# Reading a Helical Groove: Lessons in Binder Design

Our target is the N-terminal histone-binding domain of an Inhibitor of growth (ING) protein from Pancrustacea, a family known for its links to chromatin.

Target sequence: MSSALYLEHYLDGLEHLPNELQRNFNLMRDLDYRAQTIMQTIDEKSNEVLNNIAHSDSTTETSRRETIKQIQELFNKAKEFGDDKVQLAIQTYELVDKHIRRLDSDLARFEGEIQDKSSSTCY

The binder is a minibinder of 66 residues, and we start from this one.

Starting binder sequence: SFILRFLELLKIVFPDEESRQYIEEAEEIAKSGSKDSKKEIEKILQPMFEEQGIESGAVVAILILN

Predicted starting complex, target first:
């Protein structure tokens, strides 16, 4: 395979990897924002529950039980986002590892061909 | 090395001057070859990711550096 073809494949690999990496980081930003929003809602509802303890009656107790149920559901949703972030991080690692190993292999072959040509064209 | 190539990719992904300063500092530590360099690099990159709005960037850095 010619040196120019190896160089072209190497440059093409570099061109596409930053876009894929940027997309994954943008998805992480979105997941972080969504998790932050849920945690803010949990904080608001938790303060509501704590305030309602001071005004205890039968109507207030039913409302407090429903709010606690909503908080539990929000925690479950936040856990799902956390699991999604871990999966995206693993995928990002595999993306970088795969492309770097391919580029290192292509570069090693390219350097070997340049060395061979330099030896034959010297003098 | 894998770490130095990853840092070069980060310079392309985050081309702004602030990110470049963080990444160049991490490069100097990676070149030192110290066994503690991965922890220092994580500490340097975490505020860069946070300034980009990516708080989970520390998770990516940990996975990549380990």
């Amino acid at each position: 395979m010619s040196s120019a073809l190896y160089l072209e494949h190497y440059l093409d690999g570099l061109e596409h990897l930053p876009n894929e990496l940027q997309r994954n980081f943008n998805l992480m930003r979105d997941l972080d924002y969504r998790a932050q929003t849920i945690m803010q809602t949990i904080d608001e509802k938790s303060n509501e529950v704590l305030n309602n303890i001071a005004h205890s009656d039968s109507t207030t107790e039913t409302s407090r039980r429903e709010t606690i149920k909503q908080i539990q559901e929000l925690f479950n949703k936040a856990k799902e986002f956390g699991d999604d972030k871990v999966q995206l991080a693993i995928q990002t690692y595999e993306l970088v590892d795969k492309h770097i190993r391919r580029l290192d292999s292509d570069l090693a072959r390219f350097e070997g061909e340049i060395q061979d040509k330099s030896s034959s064209t010297c003098y | 090395s894998f770490i130095l190539r990853f840092l070069e990719l980060l310079k392309i992904v985050f081309p702004d001057e602030e990110s470049r300063q963080y990444i160049e500092e991490a490069e100097e530590i990676a070149k030192s070859g110290s066994k503690d360099s991965k922890k220092e690099i994580e500490k340097i990159l975490q505020p860069m990711f946070e300034e980009q709005g990516i708080e989970s960037g520390a998770v990516v850095a940990i996975l990549i550096l380990n």

Where does it sit? On a helical surface of the target with a greasy middle: L17, P18, L21 and F25 on one stretch, A89, I90, Y93, V96 and I100 on another. Charged and polar residues surround it, among them Q22, R29, D32, K85, D97 and D104. The binder's helix 1 lays F2, F6, L9, L10, I12 and V13 against this surface, while R5 forms a salt bridge with the target's D104. A loop residue, I54, and helix 4, with S56, V60, L63 and I64, cover the rest.

Every structure and every outcome here is computed; nothing has been tested at the bench. Each design is compared with the current lead, which at first is the starting binder.

## 1. E55D + V59I

Would you be able to tell me whether E55D + V59I damages the interface between this binder and the target? Yes, binding likely suffers. Both residues are in the binder's helix 4. In the current lead, the backbone of E55 hydrogen-bonds to the target's D32, and V59 only grazes A89. With both mutations in place, the model no longer positions either residue reliably. The two came together, so we can't say which one matters. The current lead stays.

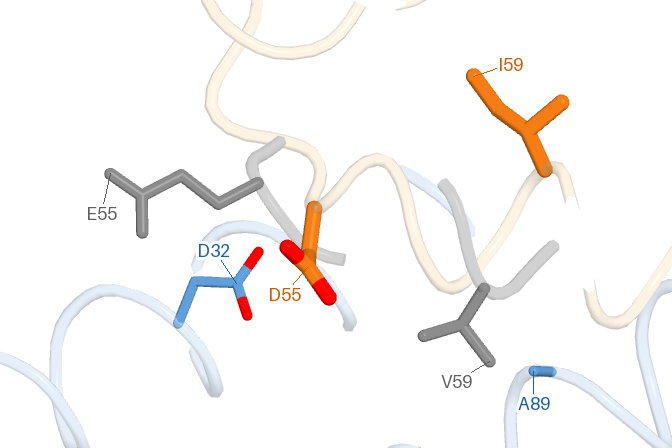
Close-up of E55D and V59I laid onto the earlier design's pose, old side chains gray, new ones orange, and the target's D32 and A89 blue. These views use one predicted model apiece and draw its polar contacts as dashes; the discussion ignores those that don't recur across predictions.

## 2. A58I

Is A58I, also in helix 4, tolerated without loss of affinity? Yes, and predicted affinity even improves. Now, what does I58 touch on the target? Nothing lasting, and neither did A58. Nearby, V60 even loses its packing on F25, and L63 its packing on A89. The contacts therefore don't explain the gain. A58I is carried forward into the current lead.

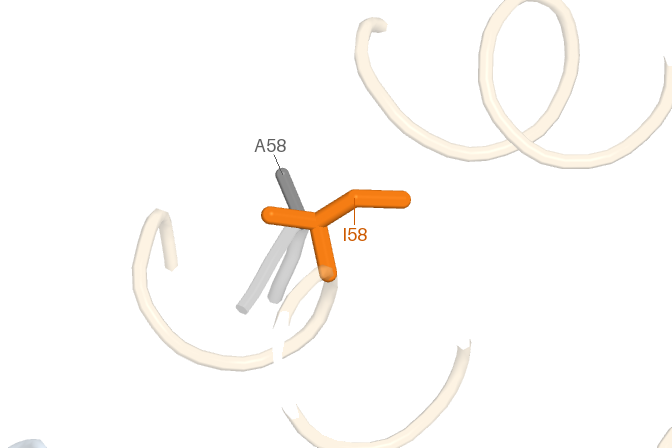
Close-up of A58I, with no target residue close enough to be drawn.

## 3. L10M

What verdict would you give L10M, in helix 1, for binding the target? Strongly unfavourable; predicted binding goes down by a large margin. L10 packs on the target's F25, whereas M10 has no placement we can trust. Both side chains are hydrophobic, so a loss of greasy character is not an obvious culprit, and the cause stays open. The current lead keeps L10.

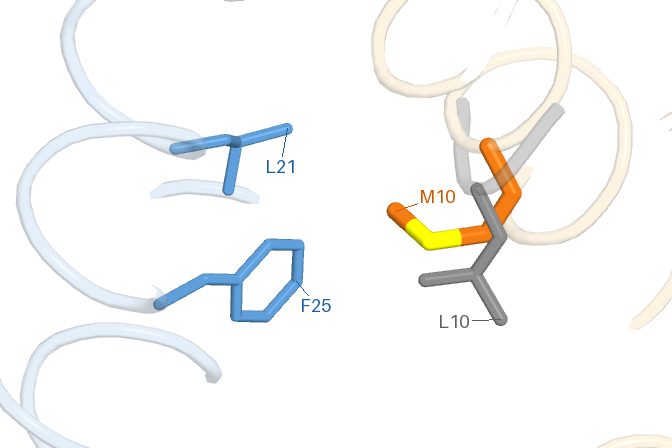
Close-up of L10M beside the target's L21 and F25.

## 4. I54W + L63M

Would you be able to tell me whether I54W + L63M damages the interface? No, it likely benefits binding. In the loop, I54 packs on the target's F25, M28 and R29. W54 keeps F25 and R29, gives up M28, and adds packing on Q22 and N26 plus a hydrogen bond to N26. A likely reason is that tryptophan offers a broad aromatic surface and a polar group together, which suits a mixed neighbourhood.

In helix 4, M63 trades I90 for A89 and keeps Y93. Elsewhere, S56 gains a hydrogen bond to K85 and the backbone of V13 gains one to Q22, while L10 and F14 let go of F25. The gain belongs to the pair, and both mutations join the current lead.

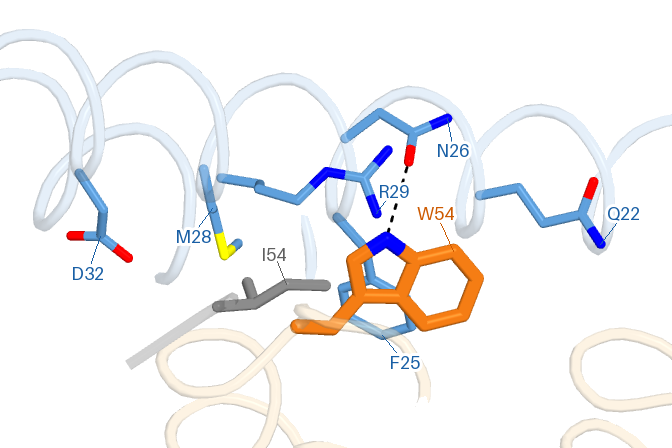
Close-up of I54W with the target's Q22, F25, N26, M28, R29 and D32.

## 5. L9I + M63L

Is L9I + M63L tolerated without loss of affinity? No, much of the predicted affinity is lost. Yet look at the contacts. L9, in helix 1, packs on the target's L17, P18, L21 and V96; I9 packs on L14, L17 and I100. L63 keeps A89 and Y93 and regains I90, and V60 adds M28. The interface still looks well filled, so these contacts don't account for so large a drop. Nor can we yet separate the two mutations. The current lead is unchanged.

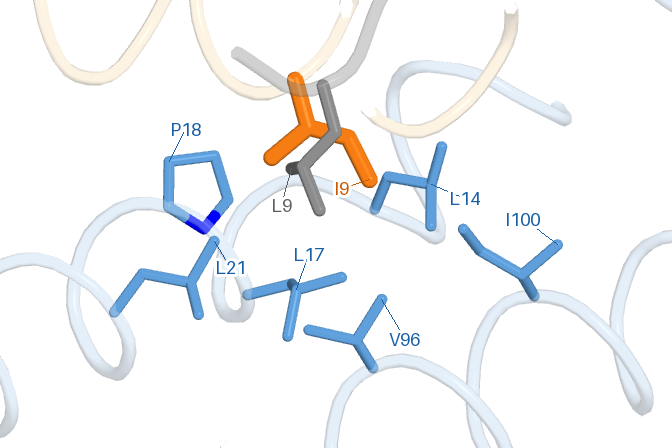
Close-up of L9I with the target's L14, L17, P18, L21, V96 and I100.

## 6. F6Y + I64V

What verdict would you give F6Y + I64V for binding the target? Strongly unfavourable; predicted binding falls far. In the current lead, F6 of helix 1 packs on V96, and I64 of helix 4 packs on Y93 and V96, so the two residues share a greasy spot. After the change, neither has a dependable position. Perhaps the polar hydroxyl of tyrosine, the smaller bulk of valine, or both fit this spot poorly; the pair doesn't tell us which. F6 and I64 remain.

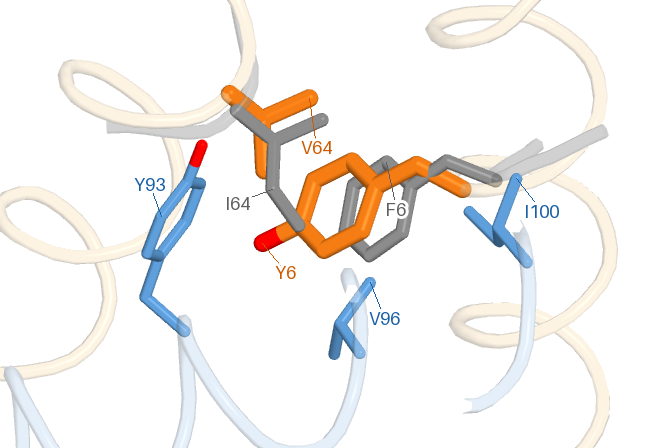
Close-up of I64V and F6Y with the target's Y93, V96 and I100.

## 7. I62L

Would you be able to tell me whether I62L damages the interface? Yes, binding likely suffers. But I62, in helix 4, has no lasting contact with the target, and L62 has none either. The one recorded change is at a distance: V13, in helix 1, stops packing on F25. That is a thin explanation for a residue that doesn't itself touch the target, so we leave the cause open. I62 stays in the current lead.

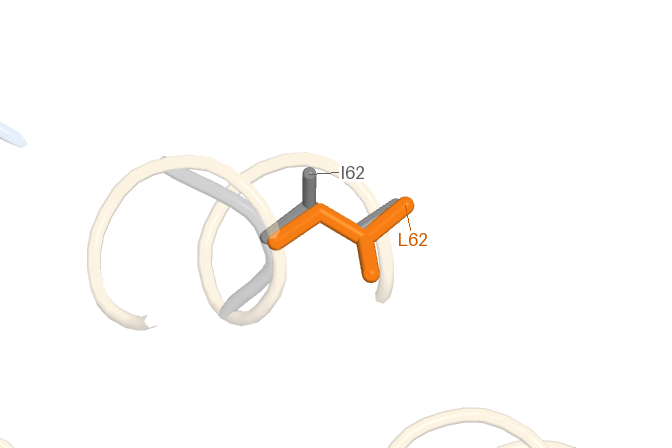
Close-up of I62L, with no target residue close enough to be drawn.

## 8. F2Y + I12K

Is F2Y + I12K tolerated without loss of affinity? Yes, and predicted affinity even improves. Both are in helix 1. F2 packs on the target's D97 and I100; Y2 still packs on I100 and now hydrogen-bonds to D97. The likely benefit is that tyrosine keeps the aromatic ring and adds a polar group beside a charged residue.

And I12? It packs on P18, and K12 does the same, so the longer, charged side chain costs no contact there. The backbone of Q52 does lose its hydrogen bond to R29. Credit goes to the pair, and both mutations enter the current lead.

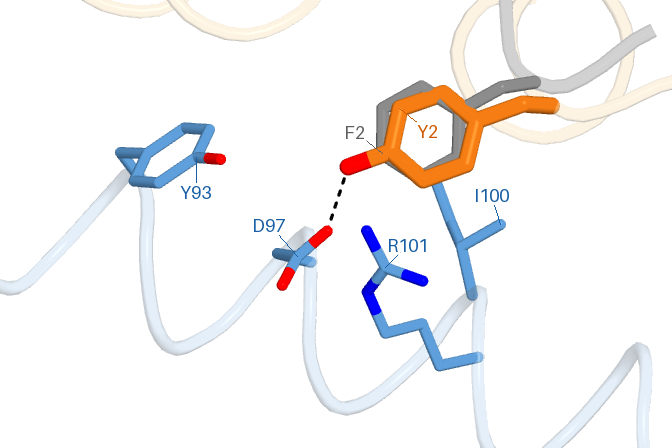
Close-up of F2Y with the target's Y93, D97, I100 and R101.

## 9. V59F

What verdict would you give V59F for binding the target? Neutral; predicted binding is flat. V59 merely brushes A89, and F59 makes no lasting contact at all. A larger aromatic side chain finds nothing to hold here, which fits a position at the margin of the interface. With no gain to carry forward, V59 stays.

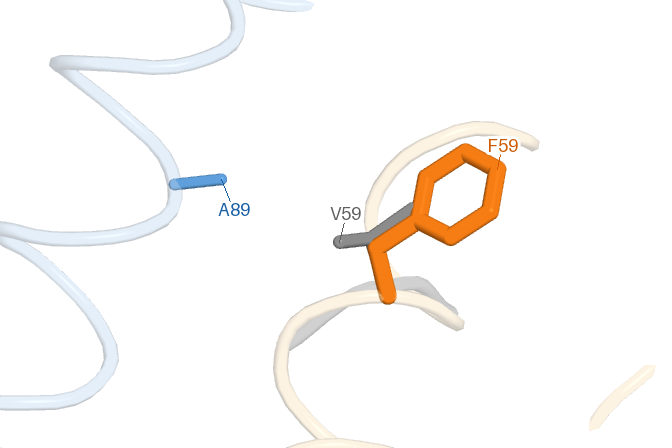
Close-up of V59F beside the target's A89.

## 10. E55D + I62L

Would you be able to tell me whether E55D + I62L damages the interface? Yes, binding likely suffers, and badly. In the current lead neither E55 nor I62 has a steady contact with the target, and in the new design neither can be placed with confidence. We have seen I62L alone look harmful, though in an earlier lead. What E55D adds can't be read from this pair. The current lead holds.

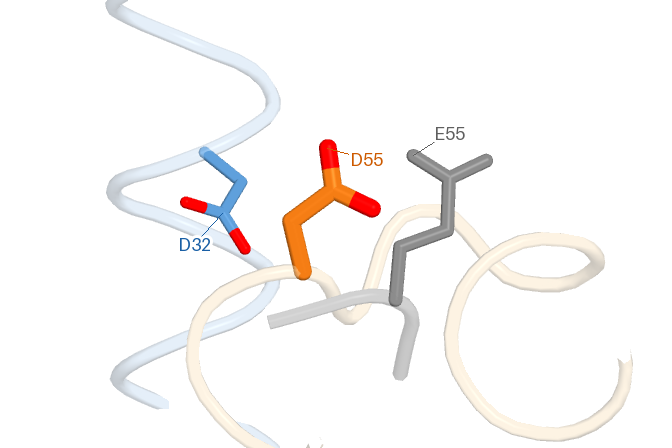
Close-up of E55D beside the target's D32.

## 11. E55D + V59F

Is E55D + V59F tolerated without loss of affinity? No, predicted affinity drops heavily, and both residues lose any reliable position. Here we can reason a little. V59F alone, in this same lead, was flat. Suspicion therefore falls on E55D, or on the way the two combine. The current lead is kept.

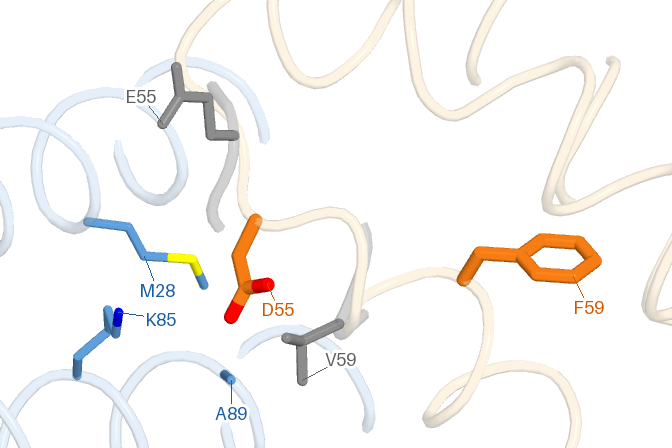
Close-up of E55D and V59F laid onto the earlier design's pose, with the target's M28, K85 and A89.

## 12. L9I

What verdict would you give L9I, now by itself, for binding the target? Neutral; predicted binding is flat. L9 packs on L17, L21 and V96, while I9 packs on L17 and I100, and the backbone of Q52 regains its hydrogen bond to R29. One greasy side chain replaces another, which probably explains the small effect. It also casts doubt on L9I as the sole cause of the earlier loss alongside M63L, although the lead was different then. L9 stays.

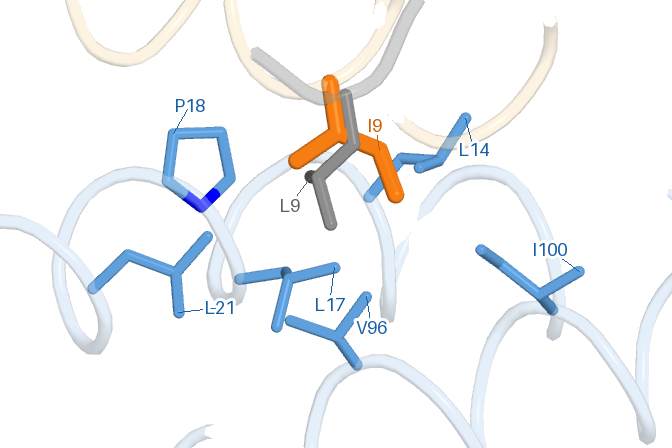
Close-up of L9I with the target's L14, L17, P18, L21, V96 and I100.

## 13. L9F + F49M

Would you be able to tell me whether L9F + F49M damages the interface? Yes, binding likely suffers greatly. L9 packs on L17, L21 and V96, and F49, in helix 3, packs on F25. Neither F9 nor M49 is modelled in a trustworthy position. Phenylalanine may be too bulky at position 9, or F25 may miss its aromatic partner, but the pair can't decide between them. Both original residues remain.

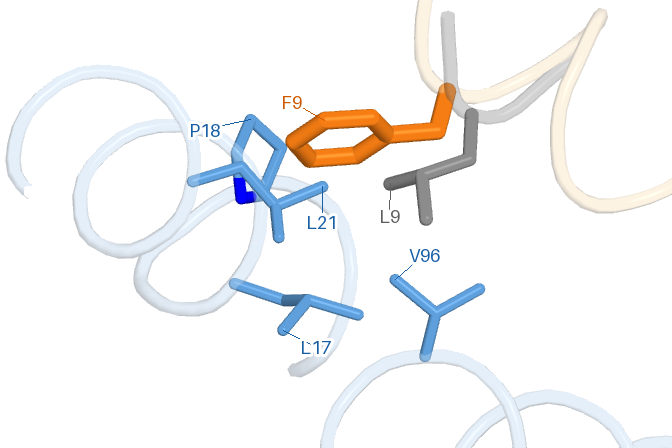
Close-up of L9F laid onto the earlier design's pose, with the target's L17, P18, L21 and V96.

## 14. E55D

Is E55D, on its own at last, tolerated without loss of affinity? No, a large share of the predicted affinity is lost. D55 just grazes the target's D32, where E55 has no steady contact. The neighbours change more: S56 loses both its hydrogen bond and its packing on K85, and the backbone of V13 loses its hydrogen bond to Q22. F14 gains packing on F25 and the backbone of Q52 a bond to R29. Charge is unchanged, so the shorter side chain may be what disturbs the surroundings. E55 stays.

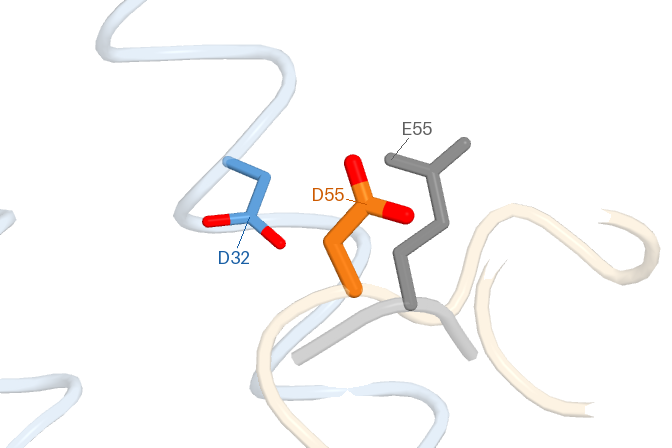
Close-up of E55D beside the target's D32.

## 15. L9Q

What verdict would you give L9Q for binding the target? Unfavourable; predicted binding goes down. L9 packs on L17, L21 and V96, but Q9 keeps only L17. A polar side chain is probably a poor match for this greasy patch, whereas isoleucine was accepted. V13 swaps its backbone hydrogen bond to Q22 for packing on the same residue, and the backbone of Q52 bonds to R29. The current lead keeps L9.

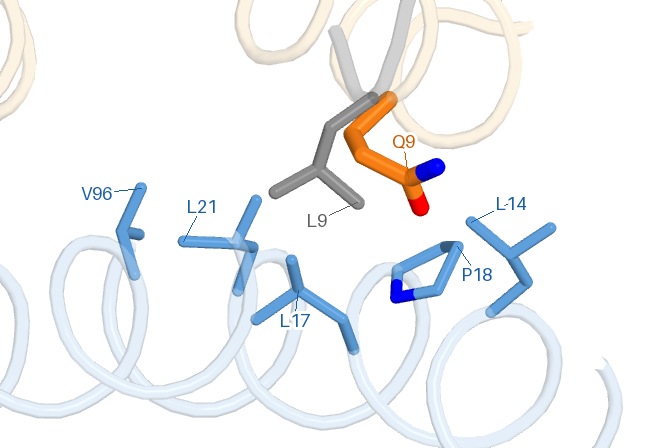
Close-up of L9Q with the target's L14, L17, P18, L21 and V96.

## 16. W54I + I62L

Would you be able to tell me whether W54I + I62L damages the interface? Yes, binding likely suffers severely. I54 returns to F25, M28 and R29, giving up Q22 and N26, including the hydrogen bond to N26. S56 loses its bond to K85, and R5 its packing on L103. L10 and F14 regain F25, without rescuing the design. Losing tryptophan's combined packing and polar contact plausibly contributes, but I62L is present too. W54 and I62 stay.

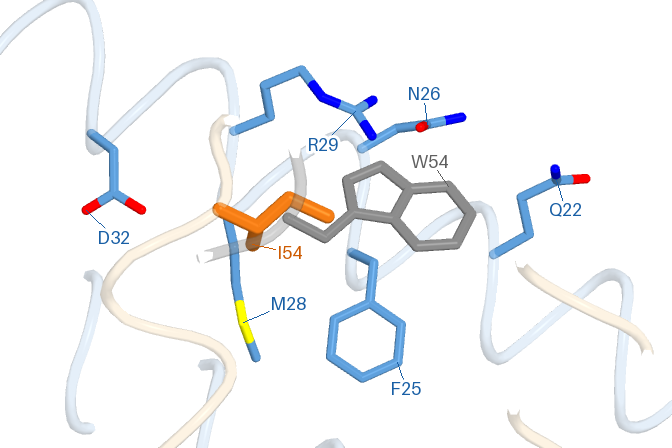
Close-up of W54I with the target's Q22, F25, N26, M28, R29 and D32.

## 17. V59F + A61D

Is V59F + A61D tolerated without loss of affinity? No, predicted affinity falls far, and neither residue can be placed reliably. Since V59F alone was flat in this lead, A61D or the combination is the likelier source. A61 has no steady contact with the target, so contacts don't show why a new negative charge would hurt. The current lead stands.

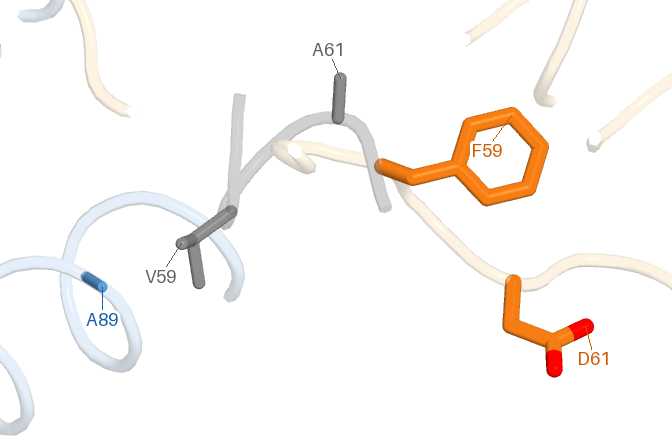
Close-up of V59F and A61D laid onto the earlier design's pose, with the target's A89.

## What this target wants from a binder

The best design is the lead formed with F2Y + I12K, which also carries A58I, I54W and L63M. It is predicted to be far better than the starting binder.

Final binder sequence: SYILRFLELLKKVFPDEESRQYIEEAEEIAKSGSKDSKKEIEKILQPMFEEQGWESGIVVAIMILN

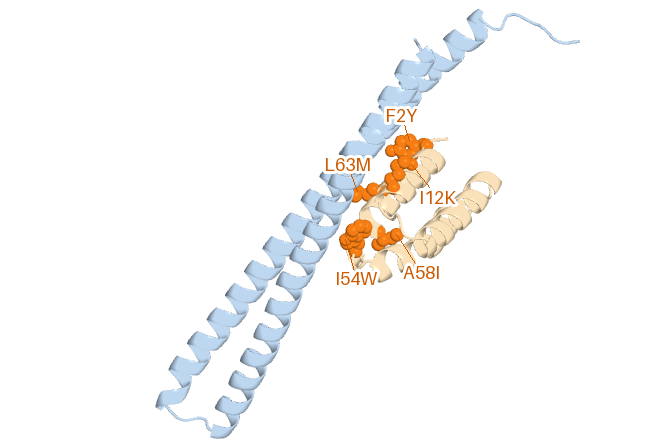
The whole final complex, target pale blue and binder pale orange, with the side chains that differ from the start as orange spheres.

What do the predictions favor? First, a greasy face on helix 1. Position 9 wants an aliphatic side chain against L17: leucine and isoleucine score alike in prediction, while glutamine is worse. Phenylalanine there was tried only beside F49M, so its own effect is unknown. Keep L10, since methionine is predicted to be much worse. F6 and I64, which meet at V96, are best left together, as changing both brought a large loss.

Second, polar reach at the edges. Y2 pairs packing on I100 with a hydrogen bond to D97, and R5 holds its salt bridge with D104. W54 covers Q22, F25 and N26 and hydrogen-bonds to N26. Lysine at 12 keeps its packing on P18. The substitutions at 2, 12 and 54 all came with partners, so their separate contributions remain uncertain, as does that of M63 against A89 and Y93.

Third, respect residues that hardly touch the target. E55D is predicted to be harmful alone and in every combination tried, and I62L likewise. A58I helps without a visible contact, and V59F by itself changes nothing. Avoid, then, polar side chains in the greasy centre, a shortened acid at 55, and the assumption that a residue without contacts is free to change.